Target, a TIGR04076 family protein: MMDVLEIRVHEIRGKCPVHREGDRITVDDHEIDLERTDALCTHALSTILHYTTILERNWCPVELGLTVDGDEEHAYMQCVDPGEPYTDGGTVIFQVRGLR

Starting binder, a 122-residue nanobody: QVQLVETGGGLVQAGGSLRLSCAASGNISSLNVMGWYRQAPGKQRELVAAITSKGSTKYADSVQGRFTISRDNAKNAVYLQMNSLTPEDTAVYFCNAIWIPPRGSRETYEYWGQGTQVTVSS

A model of the two together, with the target as the first chain:
């Protein structure tokens, strides 16, 4: 049983050539819905795929350690770019919710 | 702009069946998620069943095996077949829909029906 997931660019630390704050990535069943997705950075894709496979089937952000203060409505994850001083880029923080 | 209209509620004897229908009005392509929630007096509104436009379904544990959700994407309609009803199923049932517009909009829209009463007598 699968939820539709809404992934929002919540915060950008440093520079990101792909994402802008408020951008959406939509995951529906086995698909990233390209029509309902603003942009998709390949440096974010591994994190997105790792967690959305679980969250689509079992919405459990507190159990997975992806949230704070017991917030069961939102999950958070980041792209793999650690930003300065280790790269010239930046880190994107995503906020995820299940559309149910 | 989008309005959800429920039909099919009413009074039924325990062990009986009802079929709820909900249709979306408006000039909108297929809604991404449609479903049913219910609220009994003094209780919080709870998910009963949901279905995506691709046919993926979700049910509350309390209705699994007794209720079946289905949809007609062309009509933007959702249905709930309720079998083996018990007095604990007595509630107002609300149709719900979520629409995710194509790129160019950063909004995700949620719509609710006015609700239809289901009463199961013992």

The site combines strand residues of the target, including Glu6, Arg8, Asp23 and Arg24, with acidic loop residues from Asp28 to Asp38. Both ends of the target chain also contribute, bringing the hydrophobic Val4 and Leu99. In the starting design, the binder's CDR2 meets the target's N-terminus, Asp28 and Glu31, while CDR3 runs past target Leu99, Arg36 and Arg24. Numbering is sequential along each chain and follows no antibody scheme.

All structures and binding effects here are computed, not measured. Each variant is built on and compared with the reference, meaning the best design up to that point.

## Variant 1: R106V

Given R106V in CDR3, the variant is expected to fall short of the reference in binding the target. Binder Arg106 forms a salt bridge with target Asp23 and hydrogen bonds to the backbone of Glu21 and Gly22, although it also lies near the like charge of Arg20. Valine has neither the reach nor the charge for these bonds, but it cannot be placed reliably in the model, so the cause of the loss is uncertain. The mutation is dropped.

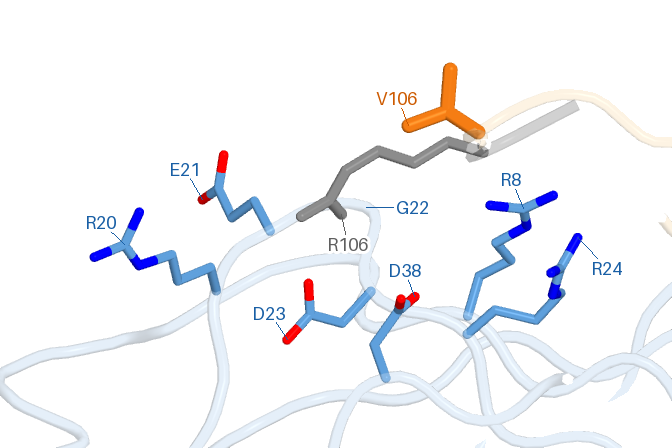
R106V, with the old side chain in gray, the new one in orange and target residues, including Arg20, Glu21, Gly22 and Asp23, in blue. These views use one predicted model apiece and draw its polar contacts as dashes; the description keeps to bonds found in a majority of the models.

## Variant 2: R106P

For R106P, the predicted outcome is about the same affinity. Of the arginine's contacts, proline retains only the backbone hydrogen bond to target Arg8. Elsewhere, binder Val33 gains contact with target Arg100, and binder Thr108 loses its bond to target Arg24.

The salt bridge therefore looks dispensable, and its loss alone cannot explain the valine result. Proline may compensate by restraining the loop in a way valine does not. The reference keeps Arg106.

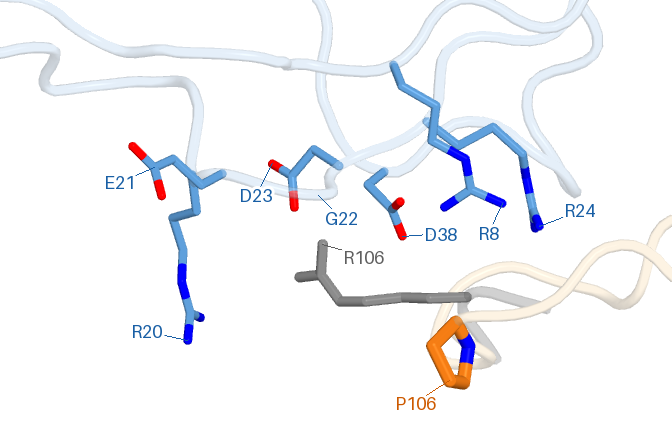
R106P beside target Arg8, Asp38 and the stretch from Arg20 to Arg24.

## Variant 3: K54R

K54R, in CDR2, amounts to a predicted setback. Binder Lys54 rests against target Asp28, donates a hydrogen bond to its backbone and pairs with Glu31. Arginine preserves the positive charge, yet its modelled position is uncertain. Its broad, flat guanidinium group may fit poorly where lysine's compact amine reaches both partners. Lys54 stays.

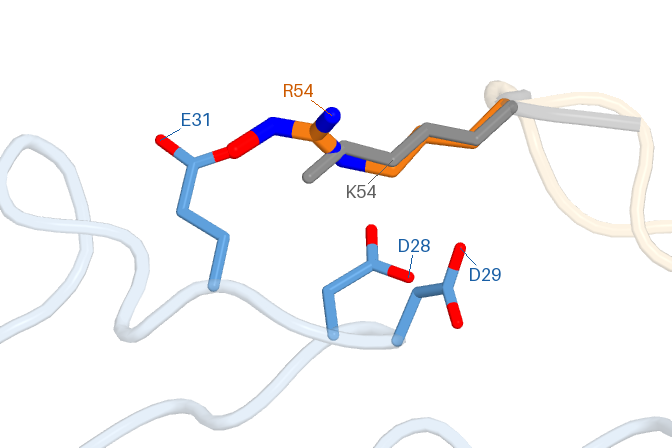
K54R with target Asp28, Asp29 and Glu31.

## Variant 4: S56N

S56N, also in CDR2, is likely an improvement in predicted binding. Binder Ser56 hydrogen bonds to the backbone of target Met2, whereas asparagine bonds to target Asp29. The longer amide side chain can donate to a carboxylate, and the acidic loop may offer a better anchor than the end of the chain. This variant becomes the reference.

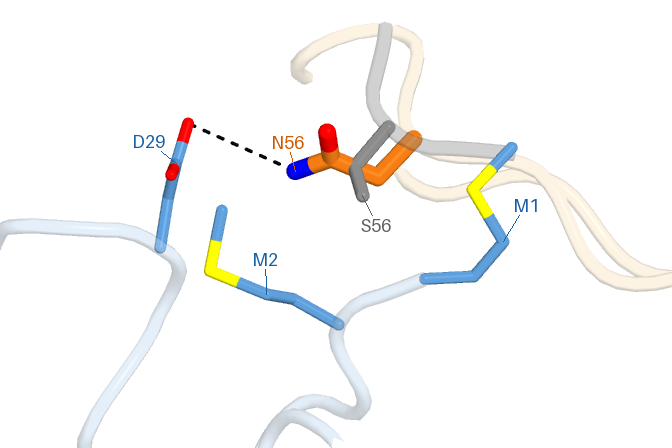
S56N with target Met1, Met2 and Asp29.

## Variant 5: V33I

V33I, in CDR1, registers as a possible neutral change in computed affinity. In the reference, binder Val33 touches target Val4 and Arg100, while isoleucine touches Val4 and Leu99. Binder Pro102 also loses contact with target Glu35, and binder Thr108 loses its bond to target Arg24. The hydrophobic patch appears to accept the extra carbon, with any benefit perhaps offset in CDR3. The mutation is not carried forward.

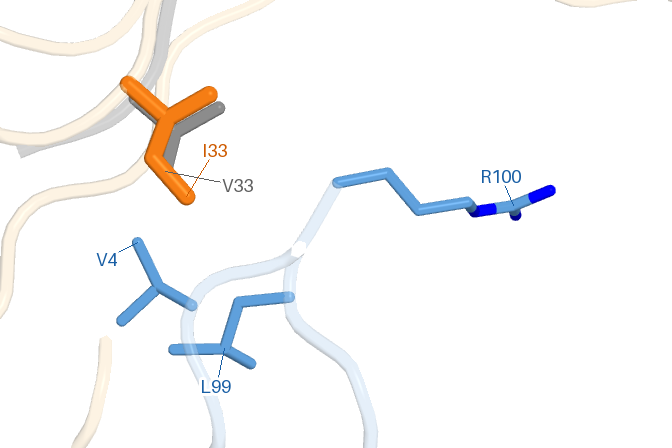
V33I with target Val4, Leu99 and Arg100.

## Variant 6: I100W

With I100W in CDR3, the variant is expected to bind far more weakly than the reference. Binder Ile100 nestles among target Arg24, Arg36 and Leu99, and its backbone hydrogen bonds to Arg36. An aliphatic side chain suits the leucine and the hydrocarbon stems of the arginines. The model finds no dependable placement for tryptophan, whose rigid indole is plausibly too large for this space. Ile100 is retained.

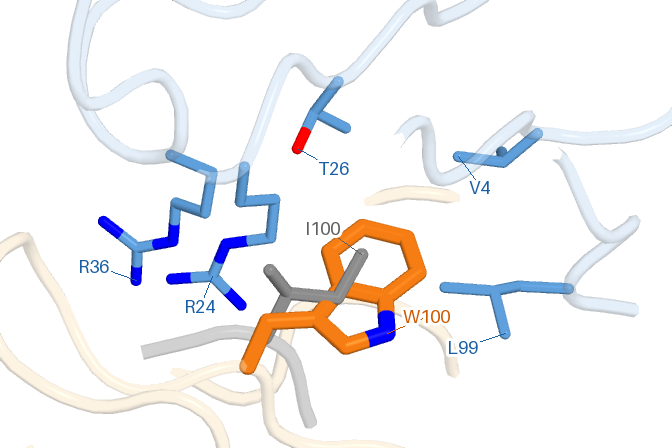
I100W among target Val4, Arg24, Thr26, Arg36 and Leu99.

## Variant 7: S105D

The predicted outcome of S105D, in CDR3, is a gain of affinity. Binder Ser105 only grazes target Arg24 in the reference, but Asp105 hydrogen bonds to it through the backbone. Neighbouring Arg106 adds its own backbone bond to Arg24 and gives up its packing against target Gly22.

Since both new bonds use the binder's main chain, aspartate may act by favoring a suitable loop shape. General attraction to the arginine could help, though no salt bridge appears. The reference now carries S56N and S105D.

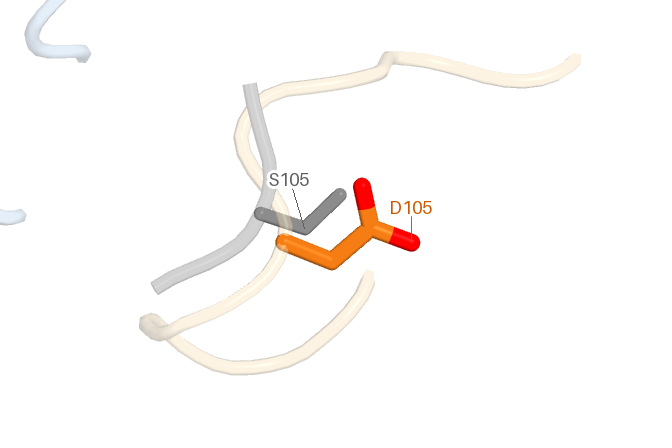
S105D, with no target residue close enough to be drawn.

## Variant 8: P102L

P102L, in CDR3, is likely a wash for predicted binding. Leucine lies against target Glu35 just as proline does, and farther away binder Asn56 loses its bond to target Asp29. A larger hydrophobic group finds no new partner beside the glutamate, which may be why it adds nothing. The reference is unchanged.

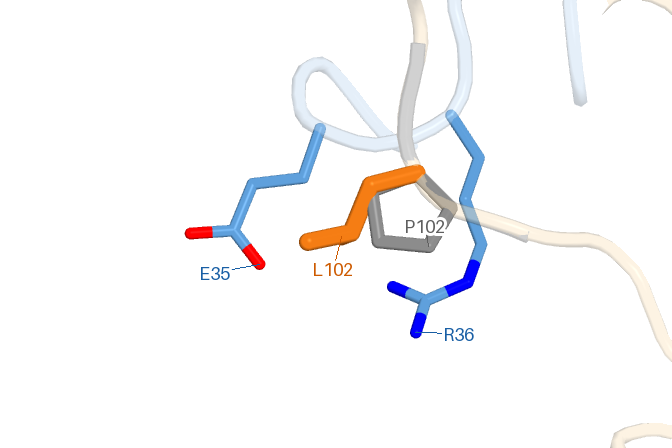
P102L with target Glu35 and Arg36.

## Variant 9: P101G

P101G, in CDR3, is flagged for a possible loss of computed affinity. Glycine preserves the proline's backbone bond to target Arg24, but the surrounding contacts shift. Binder Asn32 now touches target Arg36, and the backbones of binder Pro102 and Gly104 bond to target Arg24 and Asp38, respectively. In exchange, target Arg24 loses its packing with binder Ile100 and its bond to binder Arg106, and Pro102 leaves target Glu35.

The proline ring probably holds the loop in a useful shape that flexible glycine does not maintain. Pro101 stays.

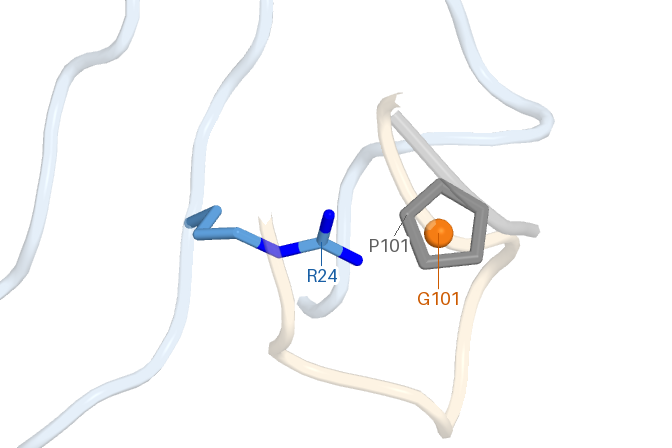
P101G with target Arg24.

## Variant 10: K54F

Given K54F, the variant is expected to fall far short of the reference in binding. The phenylalanine side chain can form neither the salt bridge to target Glu31 nor the hydrogen bond to the Asp28 backbone, and its position is unresolved. A nonpolar ring is a poor chemical match for this acidic loop. Together with K54R, this suggests that both charge and shape matter here. The mutation is discarded.

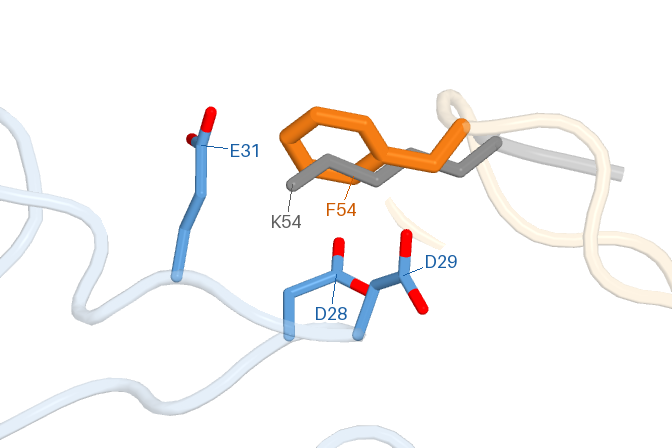
K54F beside target Asp28, Asp29 and Glu31.

## Variant 11: P102H

For P102H, the prediction is a loss of affinity. Histidine maintains the contact with target Glu35, but binder Pro101 and Glu107 lose their backbone bonds to target Arg24. Pro101 rests against that arginine instead, and binder Gly104 gains a backbone bond to target Asp38. The cost may thus come from disturbed hydrogen bonding around Arg24. The reference keeps Pro102.

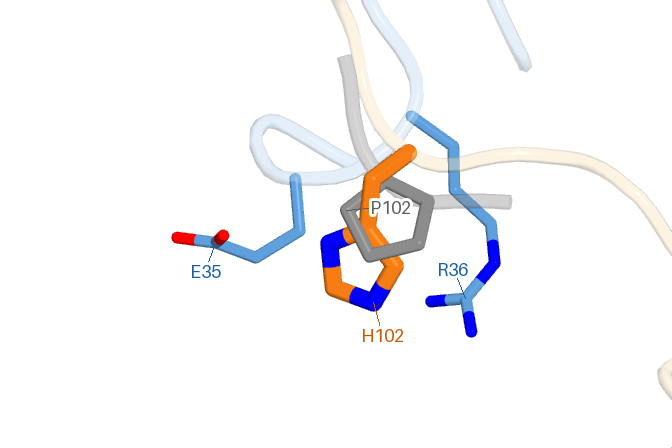
P102H with target Glu35 and Arg36.

## Variant 12: E107Q

E107Q, in CDR3, comes out as a neutral change in modelled binding. Binder Glu107 bonds to target Arg24 through its backbone, and glutamine does the same, although adjacent Thr108 loses its bond to that arginine. A main-chain contact needs no particular side-chain charge, which may explain the tolerance. The mutation is not adopted.

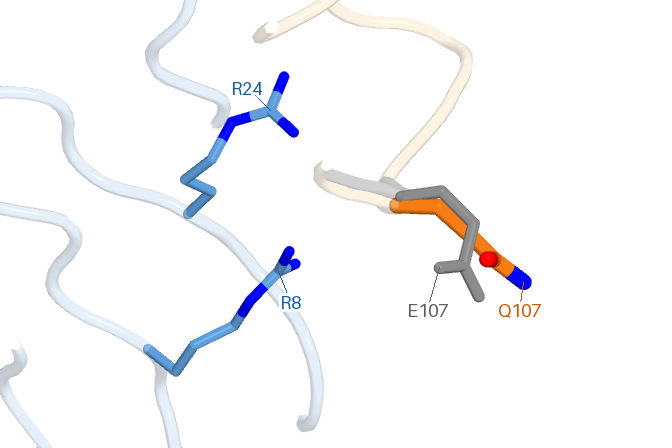
E107Q with target Arg8 and Arg24.

## Variant 13: I98E

I98E, near the start of CDR3, is likely an improvement in predicted affinity. Binder Ile98 contacts only target Leu99. Glutamate preserves that packing and adds a salt bridge to target Arg97 and a hydrogen bond to the backbone of target Arg100. Its methylene groups appear to cover the leucine while its acidic end reaches polar partners that isoleucine cannot use. I98E joins S56N and S105D in the reference.

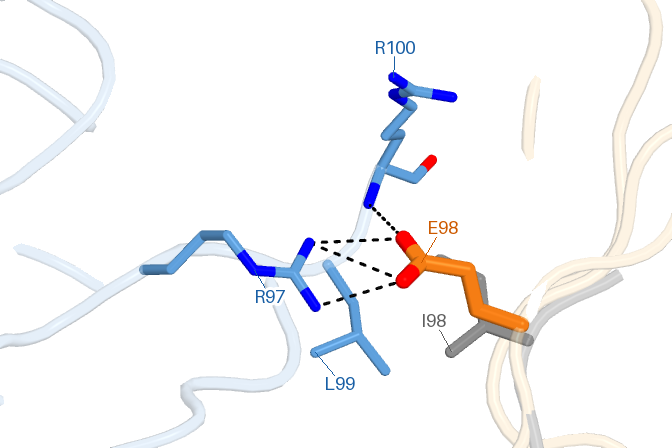
I98E with target Arg97, Leu99 and Arg100.

## Variant 14: T57N

T57N, in CDR2, registers as possibly having no effect on computed affinity. Threonine and asparagine both make only glancing contact with target Met1, so exchanging one small polar residue for another probably changes little at the interface. Thr57 remains.

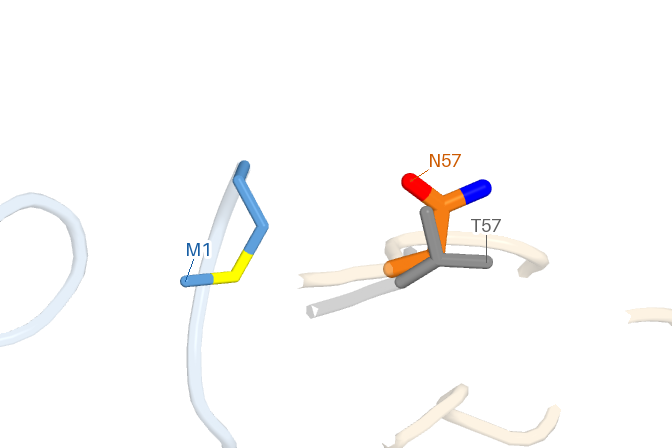
T57N with target Met1.

## Variant 15: N32K

With N32K in CDR1, the variant is expected to roughly equal the reference in binding. Binder Asn32 merely brushes target Val4, Arg36 and Leu99, whereas lysine forms salt bridges with Asp28 and Asp33 and lies against Leu99. Binder Gly104 also gains a backbone bond to target Asp38, while binder Pro102 loses contact with target Glu35.

These contacts do not explain the lack of a gain, though the cost of desolvating the charges may cancel their attraction. The reference keeps Asn32.

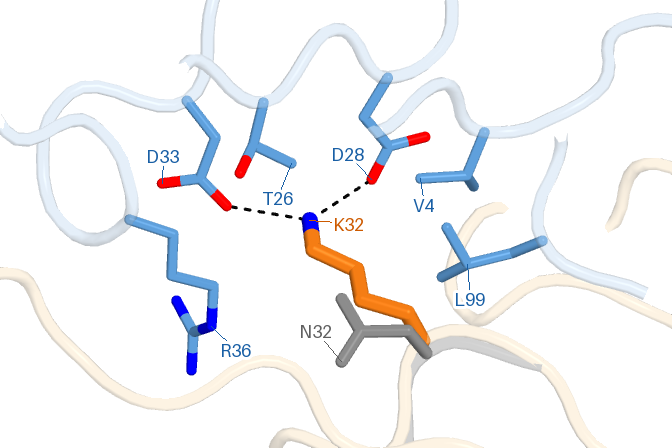
N32K among target Val4, Thr26, Asp28, Asp33, Arg36 and Leu99.

## Variant 16: P102L

For P102L on the current reference, the predicted outcome is a large loss of affinity. Binder Pro102 sits against target Glu35, and this time leucine has no reliable placement. The same mutation is neutral in variant 8, whose sequence differs only in lacking I98E. Anchoring CDR3 through Glu98 may leave the loop less able to adjust, but the contacts do not establish this, and variation between predictions could contribute. The mutation is dropped.

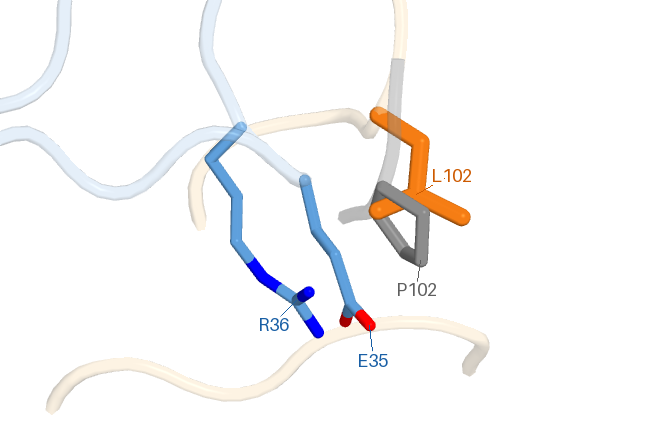
P102L beside target Glu35 and Arg36.

## The resulting design

The best design overall is variant 13, which carries S56N, I98E and S105D: QVQLVETGGGLVQAGGSLRLSCAASGNISSLNVMGWYRQAPGKQRELVAAITSKGNTKYADSVQGRFTISRDNAKNAVYLQMNSLTPEDTAVYFCNAEWIPPRGDRETYEYWGQGTQVTVSS

It is predicted to bind far better than the starting nanobody, with moderate confidence in the modelled interface. In this final model, binder Asn56 lies against target Met2 without the bond to Asp29, so that explanation for its benefit remains tentative.

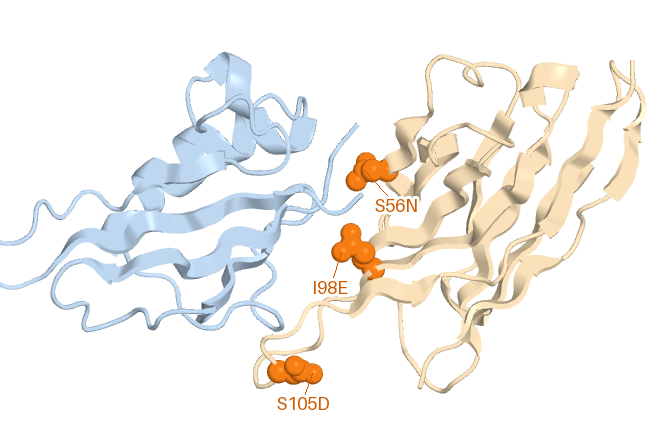
The whole final complex, with the target in pale blue, the binder in pale orange and the side chains changed by S56N, I98E and S105D as orange spheres.

## What this target wants from a binder

The predictions favor a compact hydrophobic centre flanked by well-placed charges. Binder Val33 and Ile100 cover target Val4 and Leu99, and aliphatic side chains of modest size suit both positions. At binder position 98, glutamate is preferred to isoleucine, apparently because it reaches target Arg97 while still covering Leu99. In CDR2, lysine is favored at position 54, facing target Asp28 and Glu31, and asparagine at position 56. Binder Lys58 pairs with target Asp3 but is untested.

Along CDR3, the models favor a backbone that hydrogen bonds to target Arg24 through binder positions 105 to 107, with aspartate at 105 and prolines at 101 and 102. Position 106 accepts arginine or proline, and 107 accepts glutamate or glutamine. Binder Arg103 and Thr108 supply further hydrogen bonds, also untested.

The predictions argue against bulky aromatics at binder positions 54 and 100, arginine at 54, glycine at 101, valine at 106 and histidine at 102, as well as leucine at 102 once Glu98 is present. Extra salt bridges alone do not ensure a predicted gain, and a mutation tolerated in one design needs checking again in the next.